Student: The target is a DUF6575 domain-containing protein from Planktothrix.

Target sequence: MNTLNGCPLNKFPLNLQYVADLIYFDGPLVSLLENESGESYLYCWSDVNSVDNRWLVFRVTKNSLQDYLLGKVSLRDLILNPVDAFHYAIDIDNDLEVKNTFWILPENLPDSYVPEEDSYHDPSLLNPEQGEEDMKLIESKINYKENNLIQIGANNR

Starting minibinder: ESPFDVLEREGVFTKEELDEIRATWTPEQREVFLRFQMAELDGASDEELAEIMREHPNAFREDAR

Backbone model:
């Protein structure tokens, strides 16, 4: 597993809830999660050794996530341009425990962690069993504020 | 009180982790680490943290044994 040019942290400071998988191949490779405020984060599988898997974790806007789904920007564009201008990198063991956490700039990522220039959204990379449900969940998170506005006037009883 | 003592008191890192850093890291690695951690404790912005890392772009590259 690559040595990271980033500052180690004592713990992963985010509390994120799983939403859906964007890319799946023998397990999730890119997943959408959100924090308690409804802000969107991506987990991108980036490396592995015999004991841990390494994930990049970074915030995305609903607009940039939508642009990715529409093919306007690639996954490479998202990873090189995270909203907060940095990534967490976390090492997670098979019991889903975080073993290491790093703070790392996009320009300091190993080349092997940065997707190819043609890494555009591809629906065939969705989970073959759950991909339709995954897309419904992702789309609902992109459009959440519009649904809340409609609810004000639609009271039954 | 040294920066290492502050990080231990605030519970950011264990004594064992800080002792290992103190004993095994290069002077540049310790300097950047302490600047980063102290800035974060003082509420530094993401941009301020990024500036620290950009001033030392190779601090955490592995060239050690």
């Amino acid at each position: 597993m690559n040595t990271l040019n980033g500052c180690p942290l004592n713990k992963f400071p985010l509390n994120l809830q799983y939403v859906a998988d964007l890319i799946y191949f023998d397990g999730p490779l890119v997943s959408l999660l959100e924090n308690e405020s409804g802000e969107s984060y991506l987990y991108c599988w980036s490396d592995v050794n015999s004991v841990d898997n390494r994930w990049l974790v970074f915030r995305v806007t609903k607009n940039s996530l939508q642009d990715y789904l529409l093919g306007k920007v690639s996954l490479r564009d998202l990873i090189l341009n995270p909203v907060d201008a940095f990534h967490y990198a976390i090492d997670i063991d098979n019991d889903l425990e975080v073993k290491n956490t790093f703070w790392i700039l996009p320009e300091n990522l190993p080349d092997s962690y940065v997707p190819e220039e043609d890494s555009y959204h591809d629906p065939s990379l969705l989970n073959p069993e759950q991909g339709e449900e995954d897309m419904k969940l992702i789309e609902s998170k992109i459009n959440y504020k519009e649904n809340n506005l409609i609810q004000i006037g639609a009271n039954n009883r | 009180e040294s920066p290492f003592d502050v990080l231990e008191r605030e519970g950011v890192f264990t004594k064992e982790e800080l002792d290992e850093i103190r004993a095994t890291w290069t002077p540049e690695q310790r300097e950047v680490f302490l600047r980063f951690q102290m800035a974060e404790l003082d509420g530094a912005s993401d941009e301020e943290l990024a500036e620290i890392m950009r001033e030392h772009p190779n601090a955490f590259r592995e060239d050690a044994r």

All structures and effects on binding here are computed predictions, not measurements.

Is the predicted effect of the binder changes V12->A/D46->S/F60->M on affinity positive, negative, or null?

Tutor: Positive, so this becomes the best design so far. D46, in helix 4, sits near the target's similarly charged D84. Serine removes that likely repulsion and hydrogen-bonds to the D84 backbone. In the loops, A12 keeps a backbone bond to target N10, while M60 still covers target N5, G6 and C7 but loses P8. Charge relief is plausible, though no change is isolated.

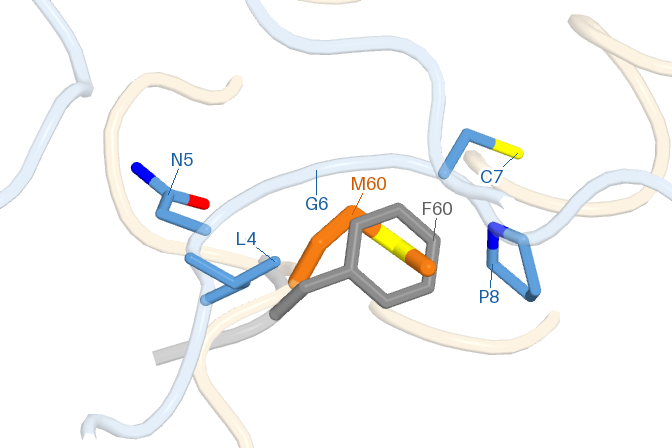
F60->M near target L4 through P8, with the old side chain gray, the new one orange and target residues blue. The close-ups each come from a single predicted structure, whose polar contacts are dashed; the description keeps to bonds found in a majority of the models.

Student: Would L49->G/N58->R/M60->R outcompete the best design so far?

Tutor: No, it is predicted to lose badly, with no reliable docking. Glycine removes the helix 4 side chain resting on target W103, and two arginines enter the loop beside target N5. Any of these could be responsible.

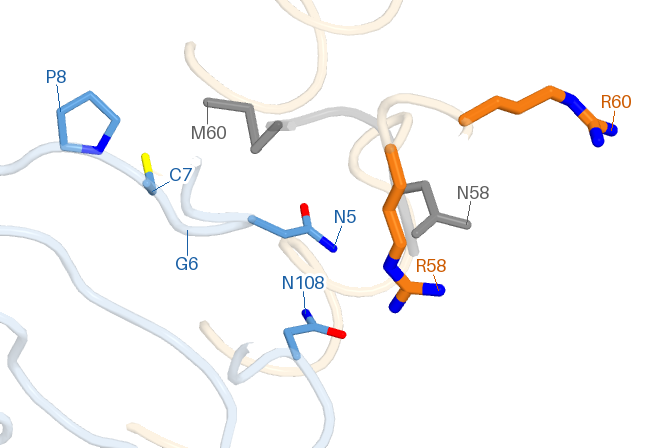
M60->R and N58->R overlaid on the earlier pose, near target N5 through P8 and N108.

Student: Is A12->Y/M53->S/R61->N expected to be a stronger binder or a weaker one?

Tutor: A much weaker one, and its pose shifts. M53, in helix 4, spans target G6, C7, W103 and L105, whereas serine reaches only L105. That loss may outweigh the new loop contacts, Y12 lying against target N10 and N61 making a backbone bond to target N5.

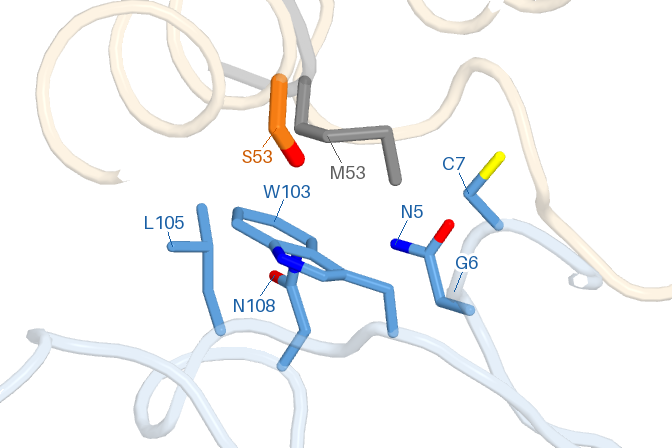
M53->S near target G6, C7, W103 and L105.

Student: What binding outcome is expected for E40->W/E62->T?

Tutor: Likely improved, and both changes carry forward. E40, in helix 3, only grazes target L9, while tryptophan lies against target L9, P13 and Y88, a hydrophobic patch that should suit a large ring. In the tail, T62 loosens its contact with target T3, to which binder D63 now hydrogen-bonds. The individual contributions are not separated.

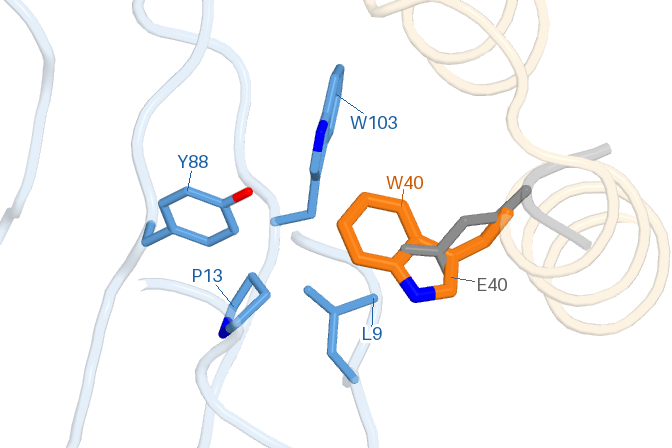
E40->W near target L9, P13, Y88 and W103.

Student: Would F13->Y/A50->M/R54->V be expected to raise or lower binding?

Tutor: Lower it sharply, most likely, and no convincing complex forms. Valine cannot keep R54's salt bridge to target E107. The other changes add a hydroxyl to the loop ring touching target L9 and bulk to helix 4 near target W103, so the cause is uncertain.

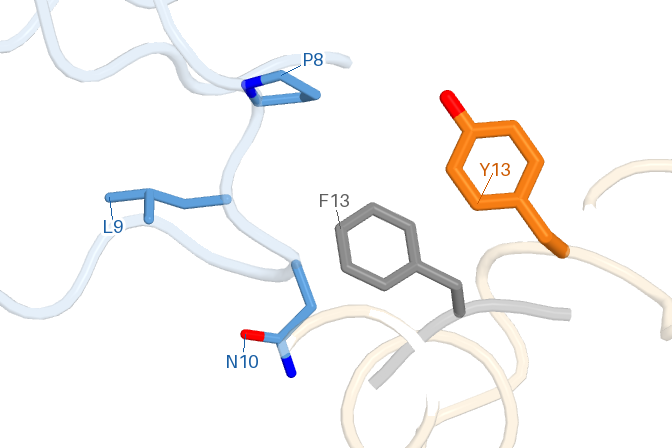
F13->Y overlaid on the earlier pose, near target P8, L9 and N10.

Student: How would you describe the predicted impact of K15->R?

Tutor: Negligible, so lysine stays. Neither side chain at this helix 2 position steadily touches the target. Binder D63's hydrogen bond to target T3 disappears without evident cost.

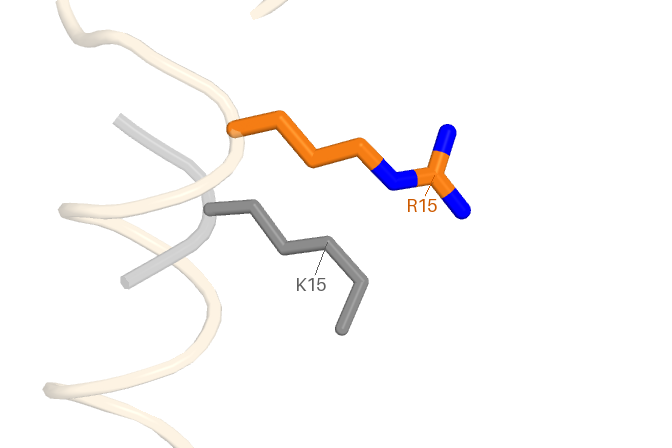
K15->R, with no target residue close enough to draw.

Student: Is the modelled effect of R54->Y on affinity positive, negative, or null?

Tutor: Negative. Tyrosine in helix 4 still touches target L105 and even hydrogen-bonds to target E107, but the salt bridge is gone, suggesting that positive charge matters here. Binder M53 also loses target C7, and binder D63 its bond to target T3.

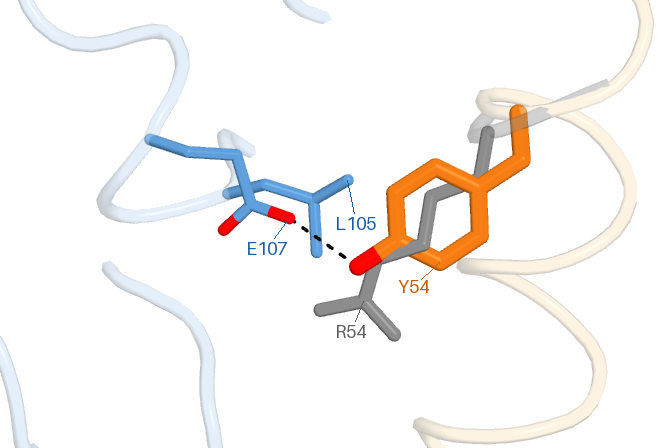
R54->Y near target L105 and E107.

Student: Would A50->Y outcompete the best design so far?

Tutor: No, it is predicted to lose by a wide margin. This helix 4 alanine merely brushes target W103 and L105. Tyrosine settles against L105, as does binder M53, so the contacts do not explain the drop. The ring may be too bulky.

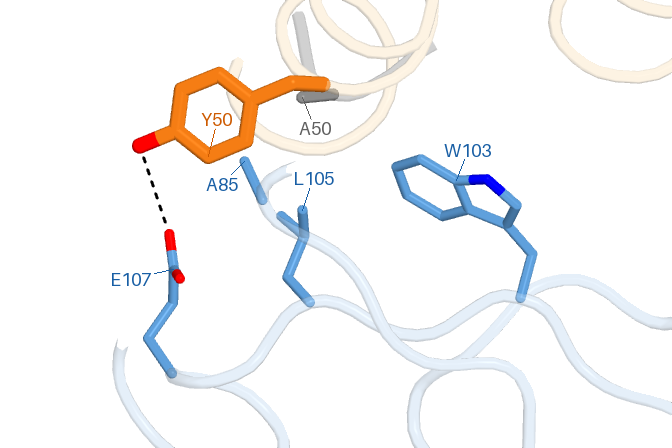
A50->Y near target A85, W103, L105 and E107.

Student: Is A12->S/D63->G predicted to be a stronger binder or a weaker one?

Tutor: Neither, so it is not kept. Loop residue S12 makes a backbone bond to target N10, which alanine by now only skims. Glycine gives up D63's packing and hydrogen bond with target T3. These contacts either matter little or cancel out.

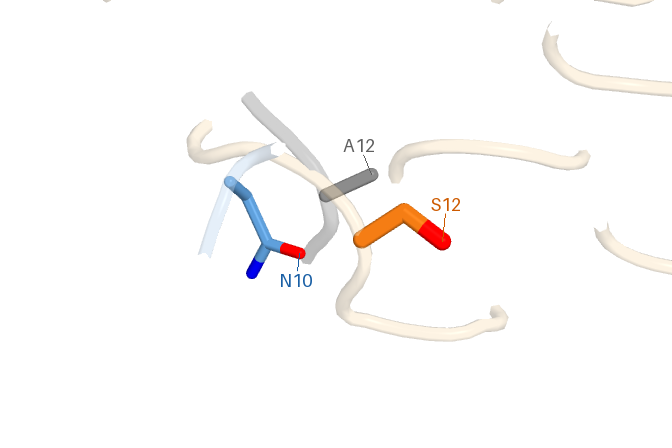
A12->S near target N10.

Student: What binding outcome is expected for W40->D/R61->W?

Tutor: Likely impaired. Short, charged aspartate all but abandons target L9, P13 and Y88. In the tail, W61 keeps target N5 and adds T3, while binder D63 loses its bond there. Uncovering the hydrophobic patch is a plausible cause, though not an isolated one.

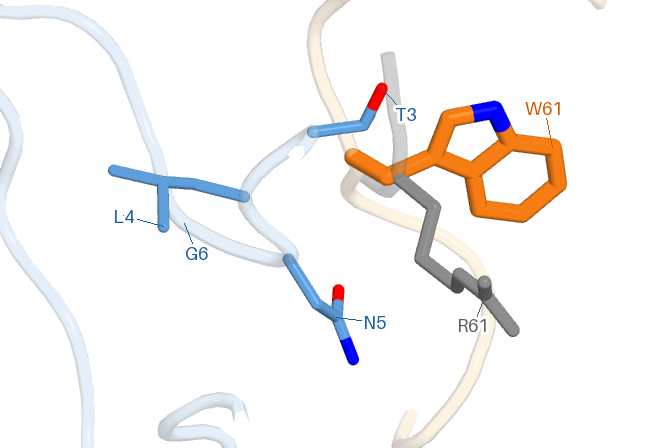
R61->W near target T3, L4, N5 and G6.

Student: Would A12->Y/R54->K/T62->L be expected to raise or lower binding?

Tutor: Neither, most likely, and the best design so far stands. Lysine preserves the contact with target L105 and the salt bridge to E107, consistent with charge being what counts. Y12 adds contact with target N10, and L62 remains at the fringe of target T3 and L4.

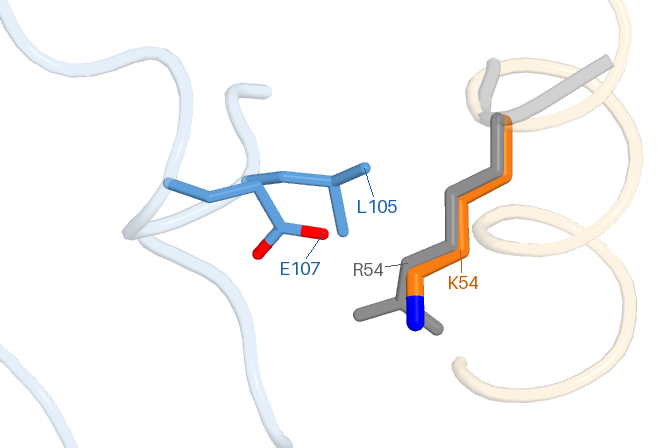
R54->K near target L105 and E107.

Student: How would you describe the predicted impact of Q37->L?

Tutor: Strongly negative, and the binder can no longer be placed reliably. Q37, in helix 3, hydrogen-bonds to the backbone of target P8, which leucine's side chain cannot do. As this is the only change, that polar anchor appears important.

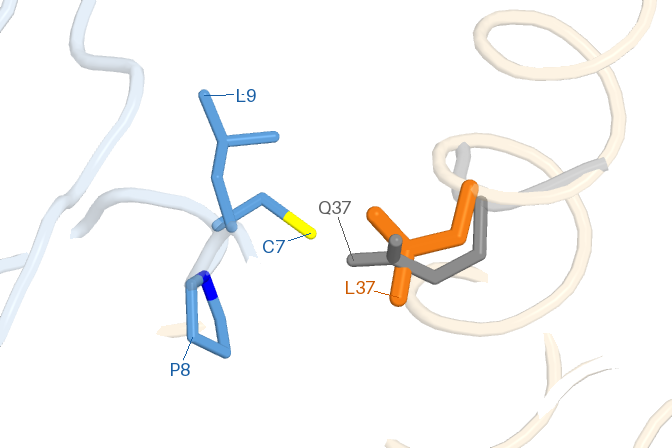
Q37->L overlaid on the earlier pose, near target C7, P8 and L9.

Student: Is the computed effect of F33->V/L49->M on affinity positive, negative, or null?

Tutor: Negative. F33, in helix 3, rests on target P8, while valine only grazes C7. M49 keeps contact with target W103, which binder W40 now also reaches. Aromatic rings pair well with proline, so losing that contact may be the cost, though methionine could contribute.

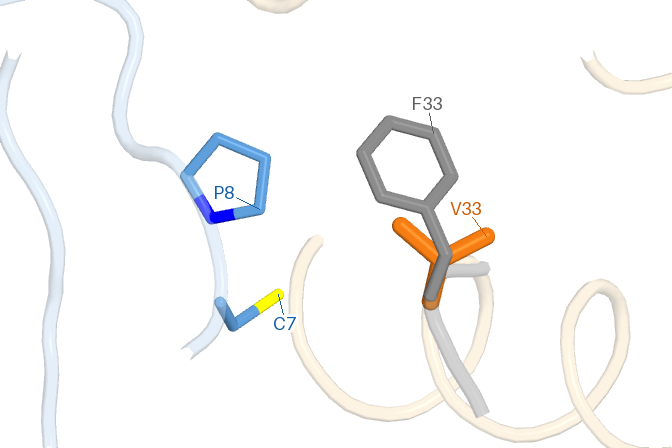
F33->V near target C7 and P8.

Student: Would A12->V/N58->I outcompete the best design so far?

Tutor: No, it is predicted to fall far behind. V12 makes a backbone bond to target N10, and loop residue I58 gains contacts with target G6 and C7. But the pose shifts: binder S46 loses its bond to target D84, and binder P57 and R61 lose contacts with target N5. The local gains seem to disturb the wider fit.

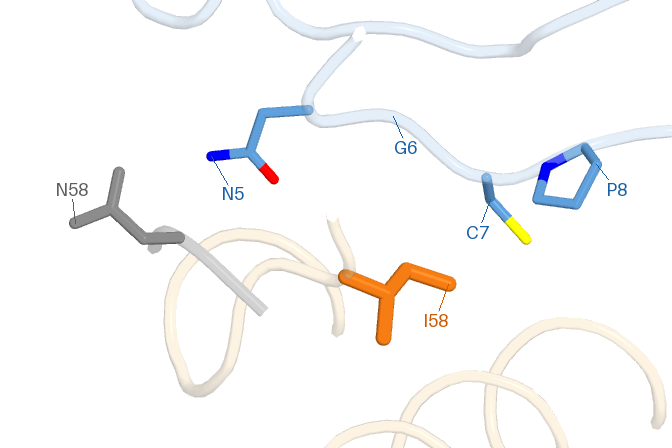
N58->I near target N5 through P8, with the old binder overlaid on the new pose.

Student: Is M60->Q expected to be a stronger binder or a weaker one?

Tutor: A weaker one. This loop methionine lies across target N5, G6 and C7, with a backbone bond to N5. Glutamine offers only a bond between its backbone and that of G6. Their lengths are similar, which suggests that nonpolar character matters.

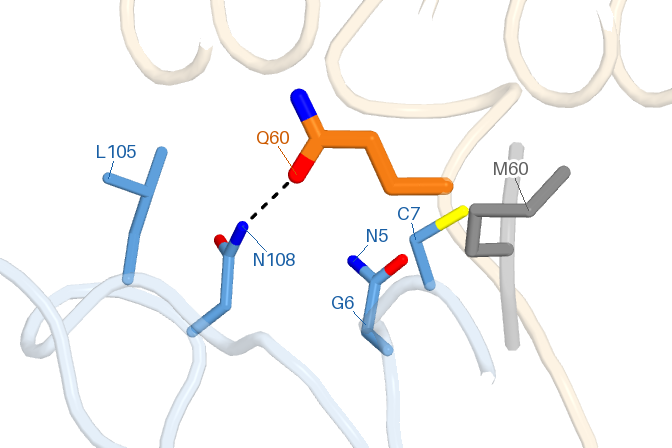
M60->Q near target N5, G6, C7, L105 and N108.

Student: What binding outcome is expected for P57->R/N58->F/D63->Y?

Tutor: Likely severely impaired, with no trustworthy pose. Beforehand, P57 makes a backbone bond to target N5, N58 sits beside it, and D63 bonds to target T3. Losing proline's rigidity while adding bulk may reshape this loop.

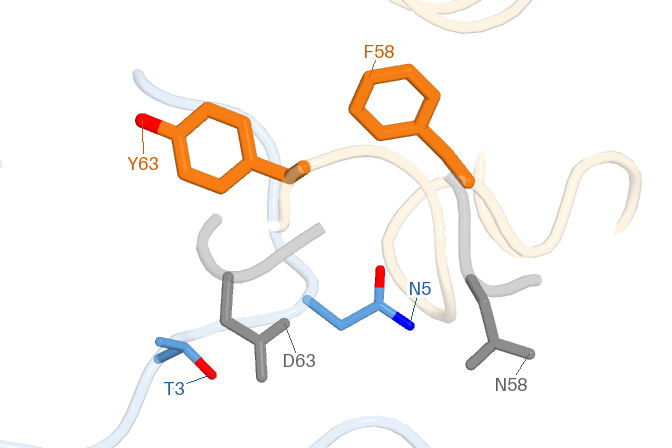
D63->Y and N58->F overlaid on the earlier pose, near target T3 and N5.

Student: Would M53->L be expected to raise or lower binding?

Tutor: Raise it, most likely, and leucine is kept. Methionine here touches target G6, C7 and W103, whereas leucine sits against W103 and L105. A branched, less flexible side chain may fit that hydrophobic pair better. The gain comes despite binder D63 losing its bond to target T3.

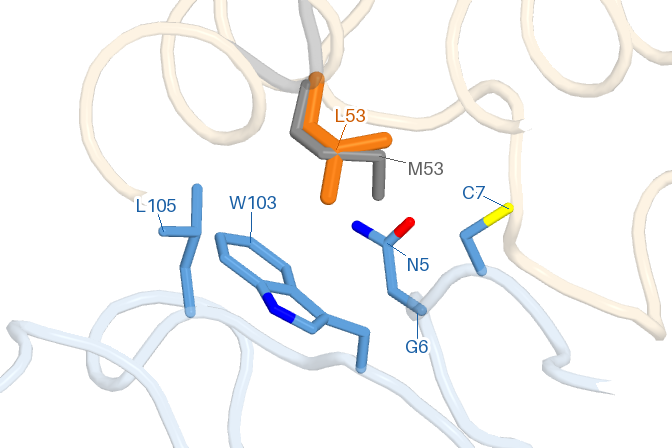
M53->L near target G6, C7, W103 and L105.

Student: How would you describe the predicted impact of L49->F?

Tutor: Strongly negative, leaving no dependable docking. Leucine in helix 4 fits against target W103. Phenylalanine is also hydrophobic, so its size or shape is probably the problem.

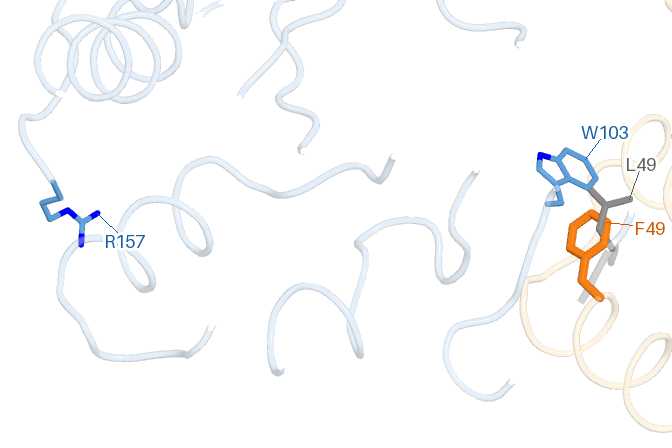
L49->F near target W103 and R157.

Student: Which design is best overall?

Tutor: The one carrying V12->A/E40->W/D46->S/M53->L/F60->M/E62->T. It is predicted to bind far better than the start, with a confidently modelled interface.

Its sequence: ESPFDVLEREGAFTKEELDEIRATWTPEQREVFLRFQMAWLDGASSEELAEILREHPNAMRTDAR

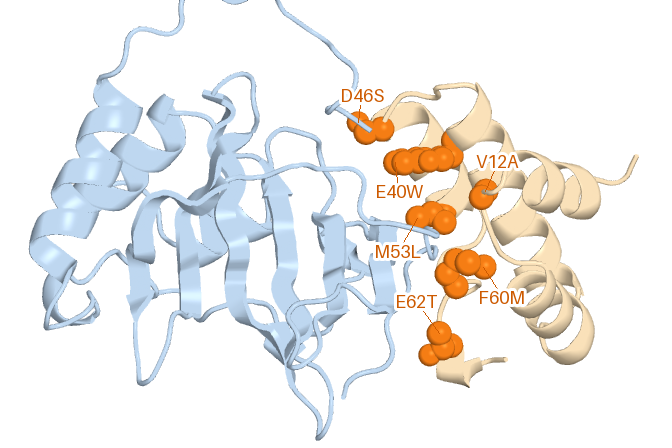
The final complex, with the target pale blue, the binder pale orange and side chains that differ from the start as orange spheres.

Student: What does this target want from a binder?

Tutor: The predictions favor closely fitted hydrophobic side chains supported by polar anchors. Single changes support leucines at binder positions 49 and 53 against the target's W103 and L105 surface, nonpolar methionine at 60 beside target G6 and C7, and glutamine at 37 for the target's P8 backbone. Position 54 appears to want a positive charge facing target E107.

Combined changes suggest tryptophan at 40 over target L9, P13 and Y88, an aromatic ring at 33 on target P8, and neutral serine at 46 near target D84. Binder positions 12, 15 and 62 look more tolerant.

The predictions disfavor aromatic bulk at 49 or 50, polar replacements at 60 and loss of either anchor at 37 or 54. Less certainly, they argue against acids at 40 or 46, a small polar residue at 53, and bulkier replacements at 57 and 58.